Designing a nanobody against a bacterial DUF2442 domain-containing protein

Target sequence: MNPRVKDVKPNQDYTITLTFDNNEVKIFDMKPYLNKGIFEELNDINLFNTVKPFLGSIQWKNGQDLCPDTLYLDSKSLTKVSS

Starting nanobody: QVQLVESGGGLVQAGGSLRLSCAASGITSSIVNMGWYRQAPGKERELVAGISRRSGRTYYADSVKGRFTISRDNAKNTVYLQMNSLKPEDTAVYYCAAQSADYWDDLYWGQGTQVTVSS

Here is the predicted structure of the unmutated complex.
Amino acid sequence: MNPRVKDVKPNQDYTITLTFDNNEVKIFDMKPYLNKGIFEELNDINLFNTVKPFLGSIQWKNGQDLCPDTLYLDSKSLTKVSS
Amino acid sequence: QVQLVESGGGLVQAGGSLRLSCAASGITSSIVNMGWYRQAPGKERELVAGISRRSGRTYYADSVKGRFTISRDNAKNTVYLQMNSLKPEDTAVYYCAAQSADYWDDLYWGQGTQVTVSS
Repeated sequence: MNPRVKDVKPNQDYTITLTFDNNEVKIFDMKPYLNKGIFEELNDINLFNTVKPFLGSIQWKNGQDLCPDTLYLDSKSLTKVSS
Repeated sequence: QVQLVESGGGLVQAGGSLRLSCAASGITSSIVNMGWYRQAPGKERELVAGISRRSGRTYYADSVKGRFTISRDNAKNTVYLQMNSLKPEDTAVYYCAAQSADYWDDLYWGQGTQVTVSS
């Protein structure tokens, strides 16, 4: 079973810093999702910033969530983040 | 505000089944998630199962996967926990919880319902 999210920090560039329960820190890019269905609402930065950990994944206050495996597998390790 | 009322707990023999219900009332349109936690004597409260209102995505603790099923009736603002193949270690007070957009930083809790599984 892939590591699960235990902490989340939204960033101003529509990326999300995820801390997993194995203490890995990774960056997940939400920009590809912002034109897709229920995720279009997240273009409002105030809504985007509501994200919280949710049952090993993440969720926004309007109910959008993602698969916990997607978060781990598609995030990039935070070893050299320029911005 | 949201109020949660659990029902369906009781005494059951090992291997048996119970179905818990949790009805939400109050400002229920803002509910984002509902779920079940449990607390056995001398242990911390633990998540058992959860369901997202919008996506219908469900989550289960490893200890209950394959035995418990969470489901919802959004028209009635009610979630159910079908508990099959019950074991004595499932004995606990089961709490319904809801996360609401207007109370996003915390959970609403029900009063709890006792489930006792005898061998």

The target site included strand residues Lys52, Phe54 and Gln59, loop residues Leu55 and Trp60 through Cys67, and helix residues Ile38, Glu41, Thr50 and Pro68. Numbering ran sequentially along each chain, without an antibody scheme. All structures and outcomes here were predicted by a model, and none was measured. Each round changed the best nanobody so far, called the working design. The starting nanobody had no reliable pose on the target.

Round 1 tried p.Arg54Gln + p.Asp105Ser, removing a charge from each of CDR2 and CDR3 at positions with no assignable contacts. Computed binding went down. No dependable pose emerged to explain why, and the start was kept.

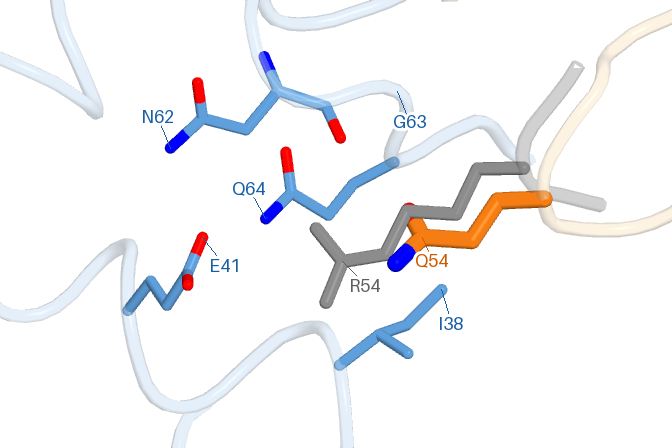
The p.Arg54Gln change near target Ile38, Glu41 and Asn62, with the old side chain gray, the new one orange and target residues blue. Each close-up shows one of several predicted models, with close polar atoms joined by dashes; a bond that most other predictions lack is treated as absent in the text.

Round 2 made p.Arg57Asn + p.Tyr59Arg in CDR2, where neither old residue had known partners. Computed binding stayed about level. Asn57 hydrogen-bonded to target Asp65, while Arg59 bonded to the backbone of target Leu55 and lay against Leu55 and Pro68. These contacts brought no clear advantage, and the pair was dropped.

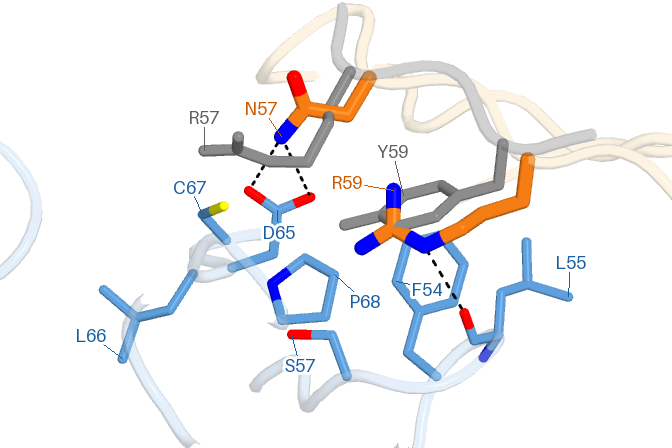
The p.Arg57Asn + p.Tyr59Arg changes beside target Leu55, Asp65 and Pro68.

In round 3, p.Asn33Gln + p.Ala101Leu enlarged a CDR1 and a CDR3 residue, both without defined contacts. The pair was expected to reduce affinity and was discarded. The pose remained too uncertain to suggest a cause.

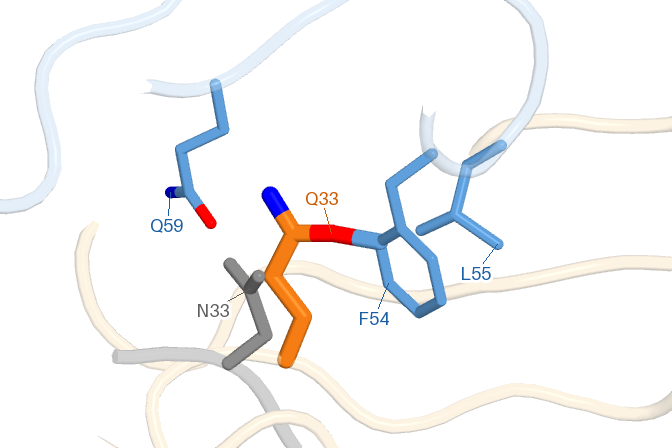
The p.Asn33Gln change near target Phe54, Leu55 and Gln59.

Round 4 tested p.Tyr59Ile alone, exchanging a CDR2 aromatic with no established partner for a branched aliphatic side chain. Computed binding was essentially unchanged. The nanobody still found no settled position, so the start stayed in place.

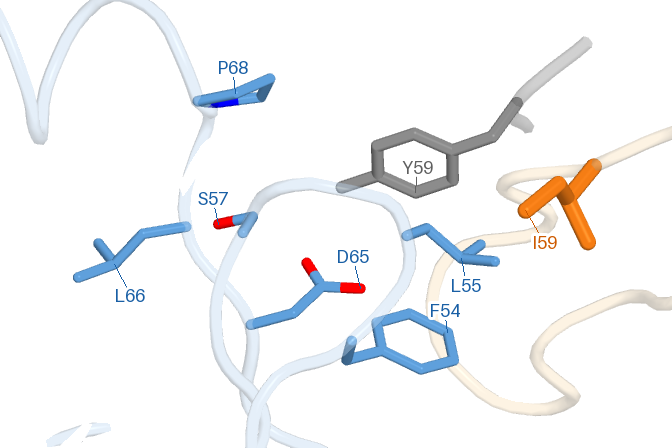
The p.Tyr59Ile change near target Leu55, Asp65 and Pro68.

Round 5 combined p.Arg57Lys + p.Trp104Tyr, preserving a positive charge in CDR2 and an aromatic ring in CDR3, where contacts were undefined. Computed binding fell, for reasons the unresolved pose could not reveal. Neither change was kept.

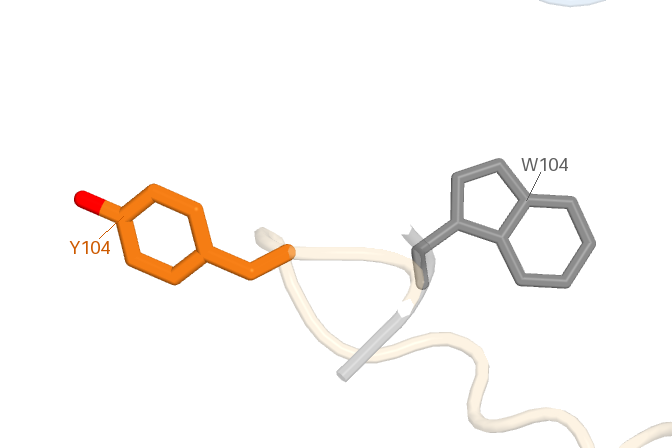
The p.Trp104Tyr change, with the old binder laid onto the new pose and no target residue close enough to draw.

In round 6, p.Ser55Pro + p.Asp106Asn constrained the CDR2 backbone and neutralized a CDR3 acid, again at residues without known partners. This was expected to reduce affinity. No trustworthy interface appeared, and the start remained the working design.

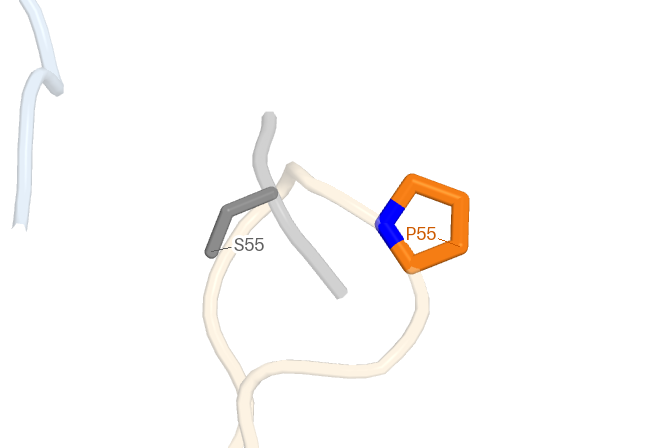
The p.Ser55Pro change, with the old binder laid onto the new pose and no target residue within drawing range.

Round 7 made p.Ser52Tyr + p.Tyr59Ile at CDR2 positions that had no defined contacts. Computed binding went up sharply, and this became the working design. In the pose that emerged, Tyr52 rested against target Leu55, Gln59 and Asp65 and hydrogen-bonded to Gln59 and the Phe54 backbone. Ile59 met target Pro68. Since Ile59 alone had made little difference, Tyr52 probably drove the gain, supplying a broad ring and a hydroxyl with longer reach than serine's. Whether it needed Ile59 was untested.

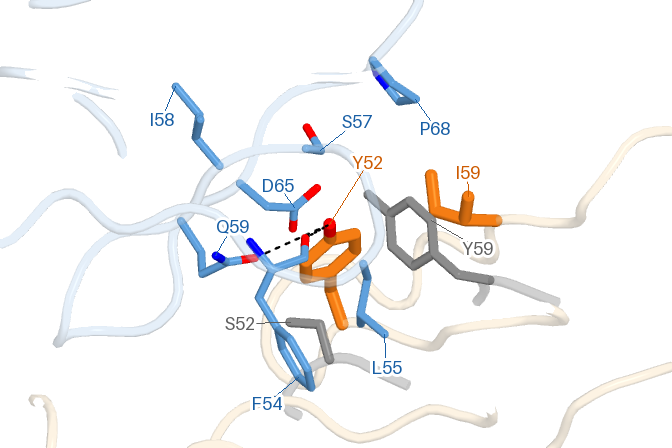
The p.Ser52Tyr + p.Tyr59Ile changes among target Phe54, Leu55, Gln59, Asp65 and Pro68.

Round 8 tried p.Arg54Thr + p.Ala101Glu. In CDR2, Arg54 had formed a salt bridge with target Glu41, bonded to the Asn62 backbone and leaned on Ile38 and Gly63. In CDR3, Ala101 had only grazed target Lys61. Computed binding dropped steeply, and the pair was rejected. The pose became unreliable, plausibly because threonine lacked arginine's reach and charge, though Glu101 could have contributed.

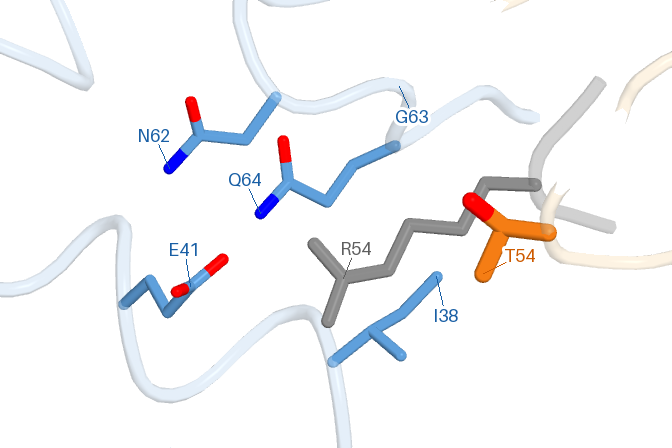
The p.Arg54Thr change near target Ile38, Glu41, Asn62 and Gly63.

Round 9 introduced p.Ala97Asn at the base of CDR3, where alanine had sat against target Phe54. The change was expected to reduce affinity and was not kept. Asn97 hardly reached that ring, and framework Tyr37 lost its contact with it and its bond to the target Leu55 backbone. New contacts from binder Asn33, Tyr52 and Ile59 did not compensate. A larger, polar side chain apparently fitted this hydrophobic spot poorly.

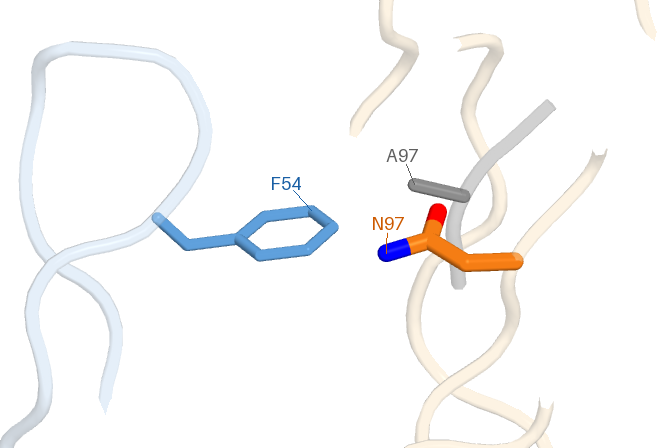
The p.Ala97Asn change beside target Phe54.

Round 10 made p.Gly50Leu + p.Ile59Asn in CDR2, where glycine had brushed target Leu55 and isoleucine had contacted target Pro68. Computed binding went far down, leaving the working design in place. No reliable pose survived. Crowding by Leu50 or lost nonpolar contact at 59 could have been responsible.

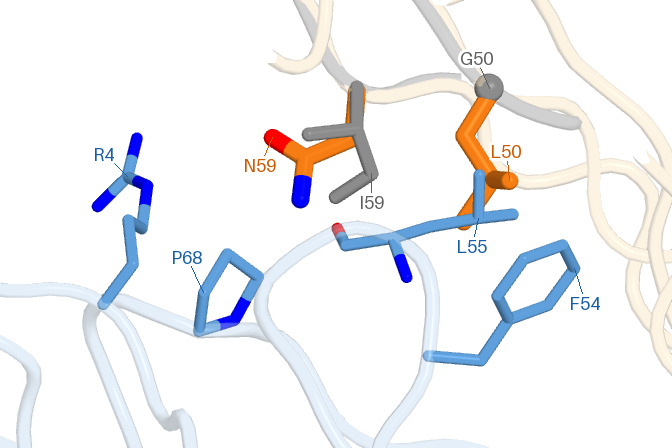
The p.Gly50Leu + p.Ile59Asn changes, laid onto the earlier design's pose, near target Phe54, Leu55 and Pro68.

In round 11 came p.Met34Leu + p.Ala101Thr. Met34 in CDR1 had lightly touched target Phe54 and Leu55, as Ala101 had target Lys61. Computed binding declined, and both changes were set aside. Thr101 settled against Lys61, but Leu34 made no lasting contact, and binder Tyr37 and Ala97 came away from Phe54. That loosening may have outweighed the added contact.

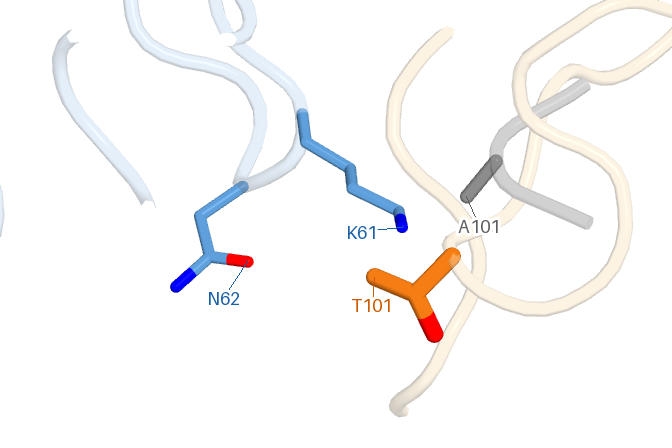
The p.Ala101Thr change near target Lys61 and Asn62.

Round 12 tested p.Ala101Ser, adding a hydroxyl to the residue that had skimmed target Lys61. It was expected to enhance affinity and joined the working design. Ser101 pressed against Lys61, binder Val32 reached target Gly63, and the binder Trp104 backbone bonded to target Lys52, although binder Asp105 lost its salt bridge to that lysine. Binder Asn33 replaced Tyr52 in bonding to target Gln59, a swap also seen in rounds 9 and 11 and thus insufficient as an explanation. A small polar group seemed to suit this spot, though the larger substitutes had never been tested alone.

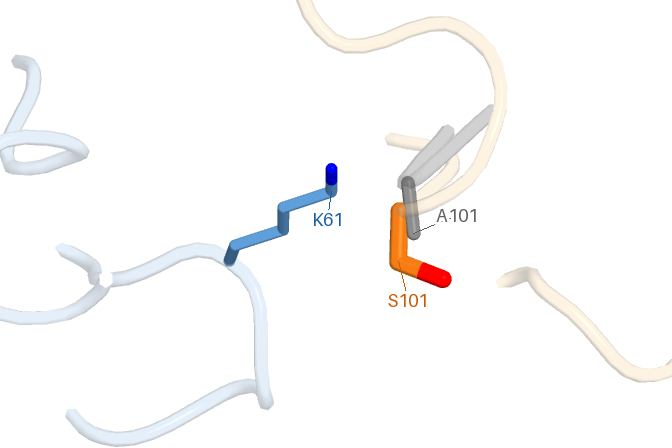
The p.Ala101Ser change beside target Lys61.

Round 13 tried p.Ser55His + p.Asp105Trp. Ser55 had hydrogen-bonded to target Asp65, while Asp105 had lain at the edge of target Lys52. Computed binding fell heavily, and the pair was abandoned. The pose was no longer dependable, perhaps because a ring disrupted the serine's bond or because CDR3 lost an acid near the lysine.

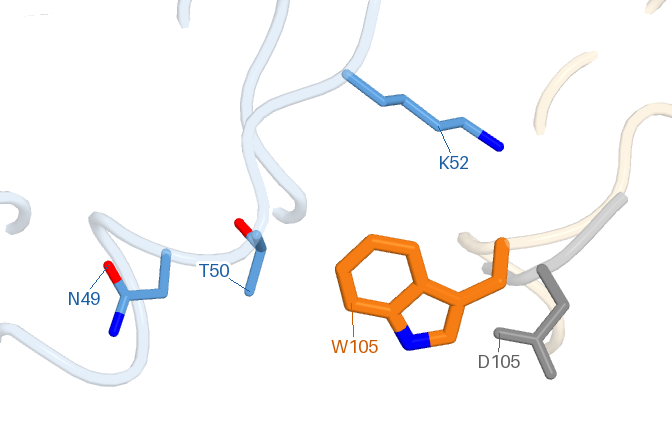
The p.Asp105Trp change near target Asn49, Thr50 and Lys52.

Round 14 made p.Ile51Thr + p.Asp105Glu, in CDR2 and CDR3, where the old residues had faint contacts with target Leu55 and Lys52, respectively. Computed binding went up, and both changes entered the working design. The new residues touched the same partners just as faintly, so contacts neither explained the gain nor assigned it to one change.

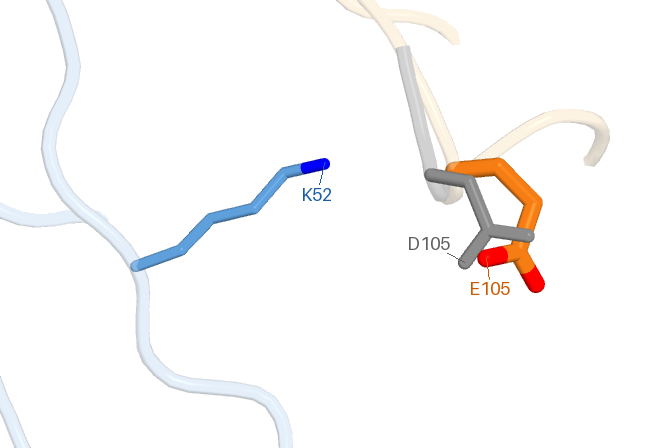
The p.Asp105Glu change beside target Lys52.

Round 15 tried p.Ser55Asn + p.Leu107Ile. Ser55 had bonded to target Asp65, and Leu107 in CDR3 had rested on target Phe54. The pair was expected to reduce affinity greatly and was discarded. Yet Asn55 bonded to both the side chain and backbone of Asp65, and Ile107 still met Phe54. Binder Gln99 lost its hydrogen bond to target Lys52, which hardly accounted for so large a drop.

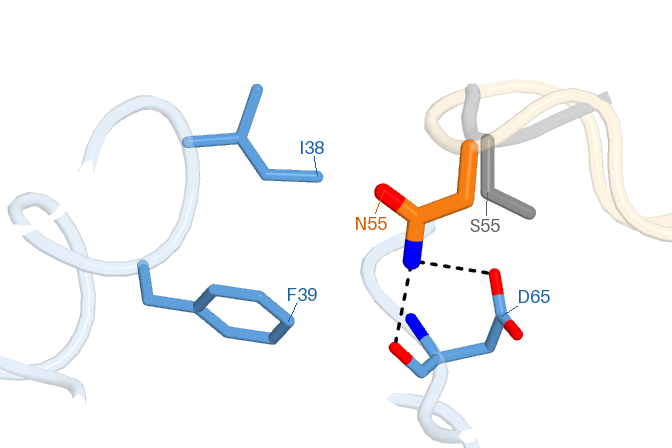
The p.Ser55Asn change near target Ile38, Phe39 and Asp65.

Round 16 made p.Ala97Trp + p.Leu107Met at two CDR3 residues that had both contacted target Phe54. Computed binding went down sharply, and neither change was retained. The pose became uncertain. As with Asn97, a larger residue probably fitted badly in alanine's space, though Met107 could have shared the blame.

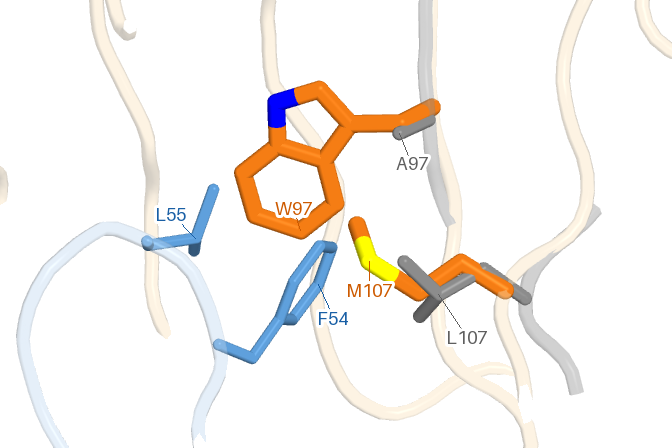
The p.Ala97Trp + p.Leu107Met changes, laid onto the earlier design's pose, beside target Phe54 and Leu55.

The best design was that of round 14, carrying p.Ile51Thr + p.Ser52Tyr + p.Tyr59Ile + p.Ala101Ser + p.Asp105Glu. Its computed binding was far above the start's, and its interface was confidently predicted.

Final nanobody: QVQLVESGGGLVQAGGSLRLSCAASGITSSIVNMGWYRQAPGKERELVAGTYRRSGRTIYADSVKGRFTISRDNAKNTVYLQMNSLKPEDTAVYYCAAQSSDYWEDLYWGQGTQVTVSS

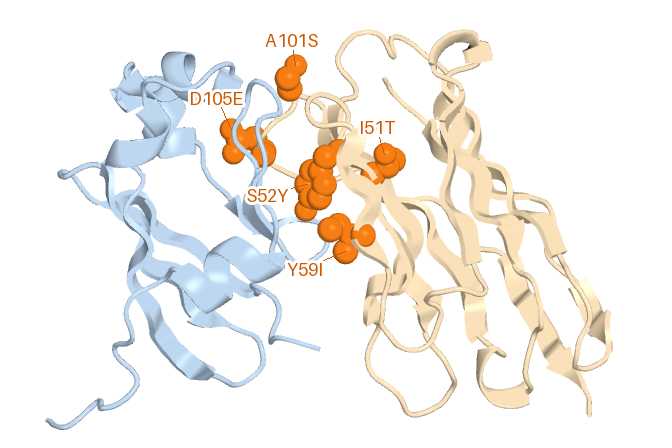
The whole final complex, with the target pale blue, the binder pale orange and side chains differing from the start as orange spheres.

The predictions favored close, largely nonpolar cover for target Phe54 and Leu55, supplied by the binder's small Ala97, aliphatic Leu47 and Leu107, and aromatic Tyr37 and Tyr52. Both tyrosines also bonded to the target backbone, and introducing Tyr52 accompanied the largest gain. Binder Ile59 extended the nonpolar contact to target Pro68.

Around this core, the favored design matched charges and hydrogen bonds. Binder Arg54 paired with target Glu41, and binder Arg57 and the small Ser55 engaged target Asp65. The binder's amides, Asn33 and Gln99, bonded to target Gln59. Its broad Trp104 ring spanned target Thr50, Lys52 and Gln59 through Lys61, with the small, polar Ser101 against Lys61 and an acid at binder position 105 near Lys52.

The predictions argued most directly against enlarging binder Ala97. Replacing binder Arg54, Ser55 or Leu107, adding bulk at Gly50, or removing the acid at 105 also accompanied lower computed binding, but only in paired changes, so those cautions were less certain.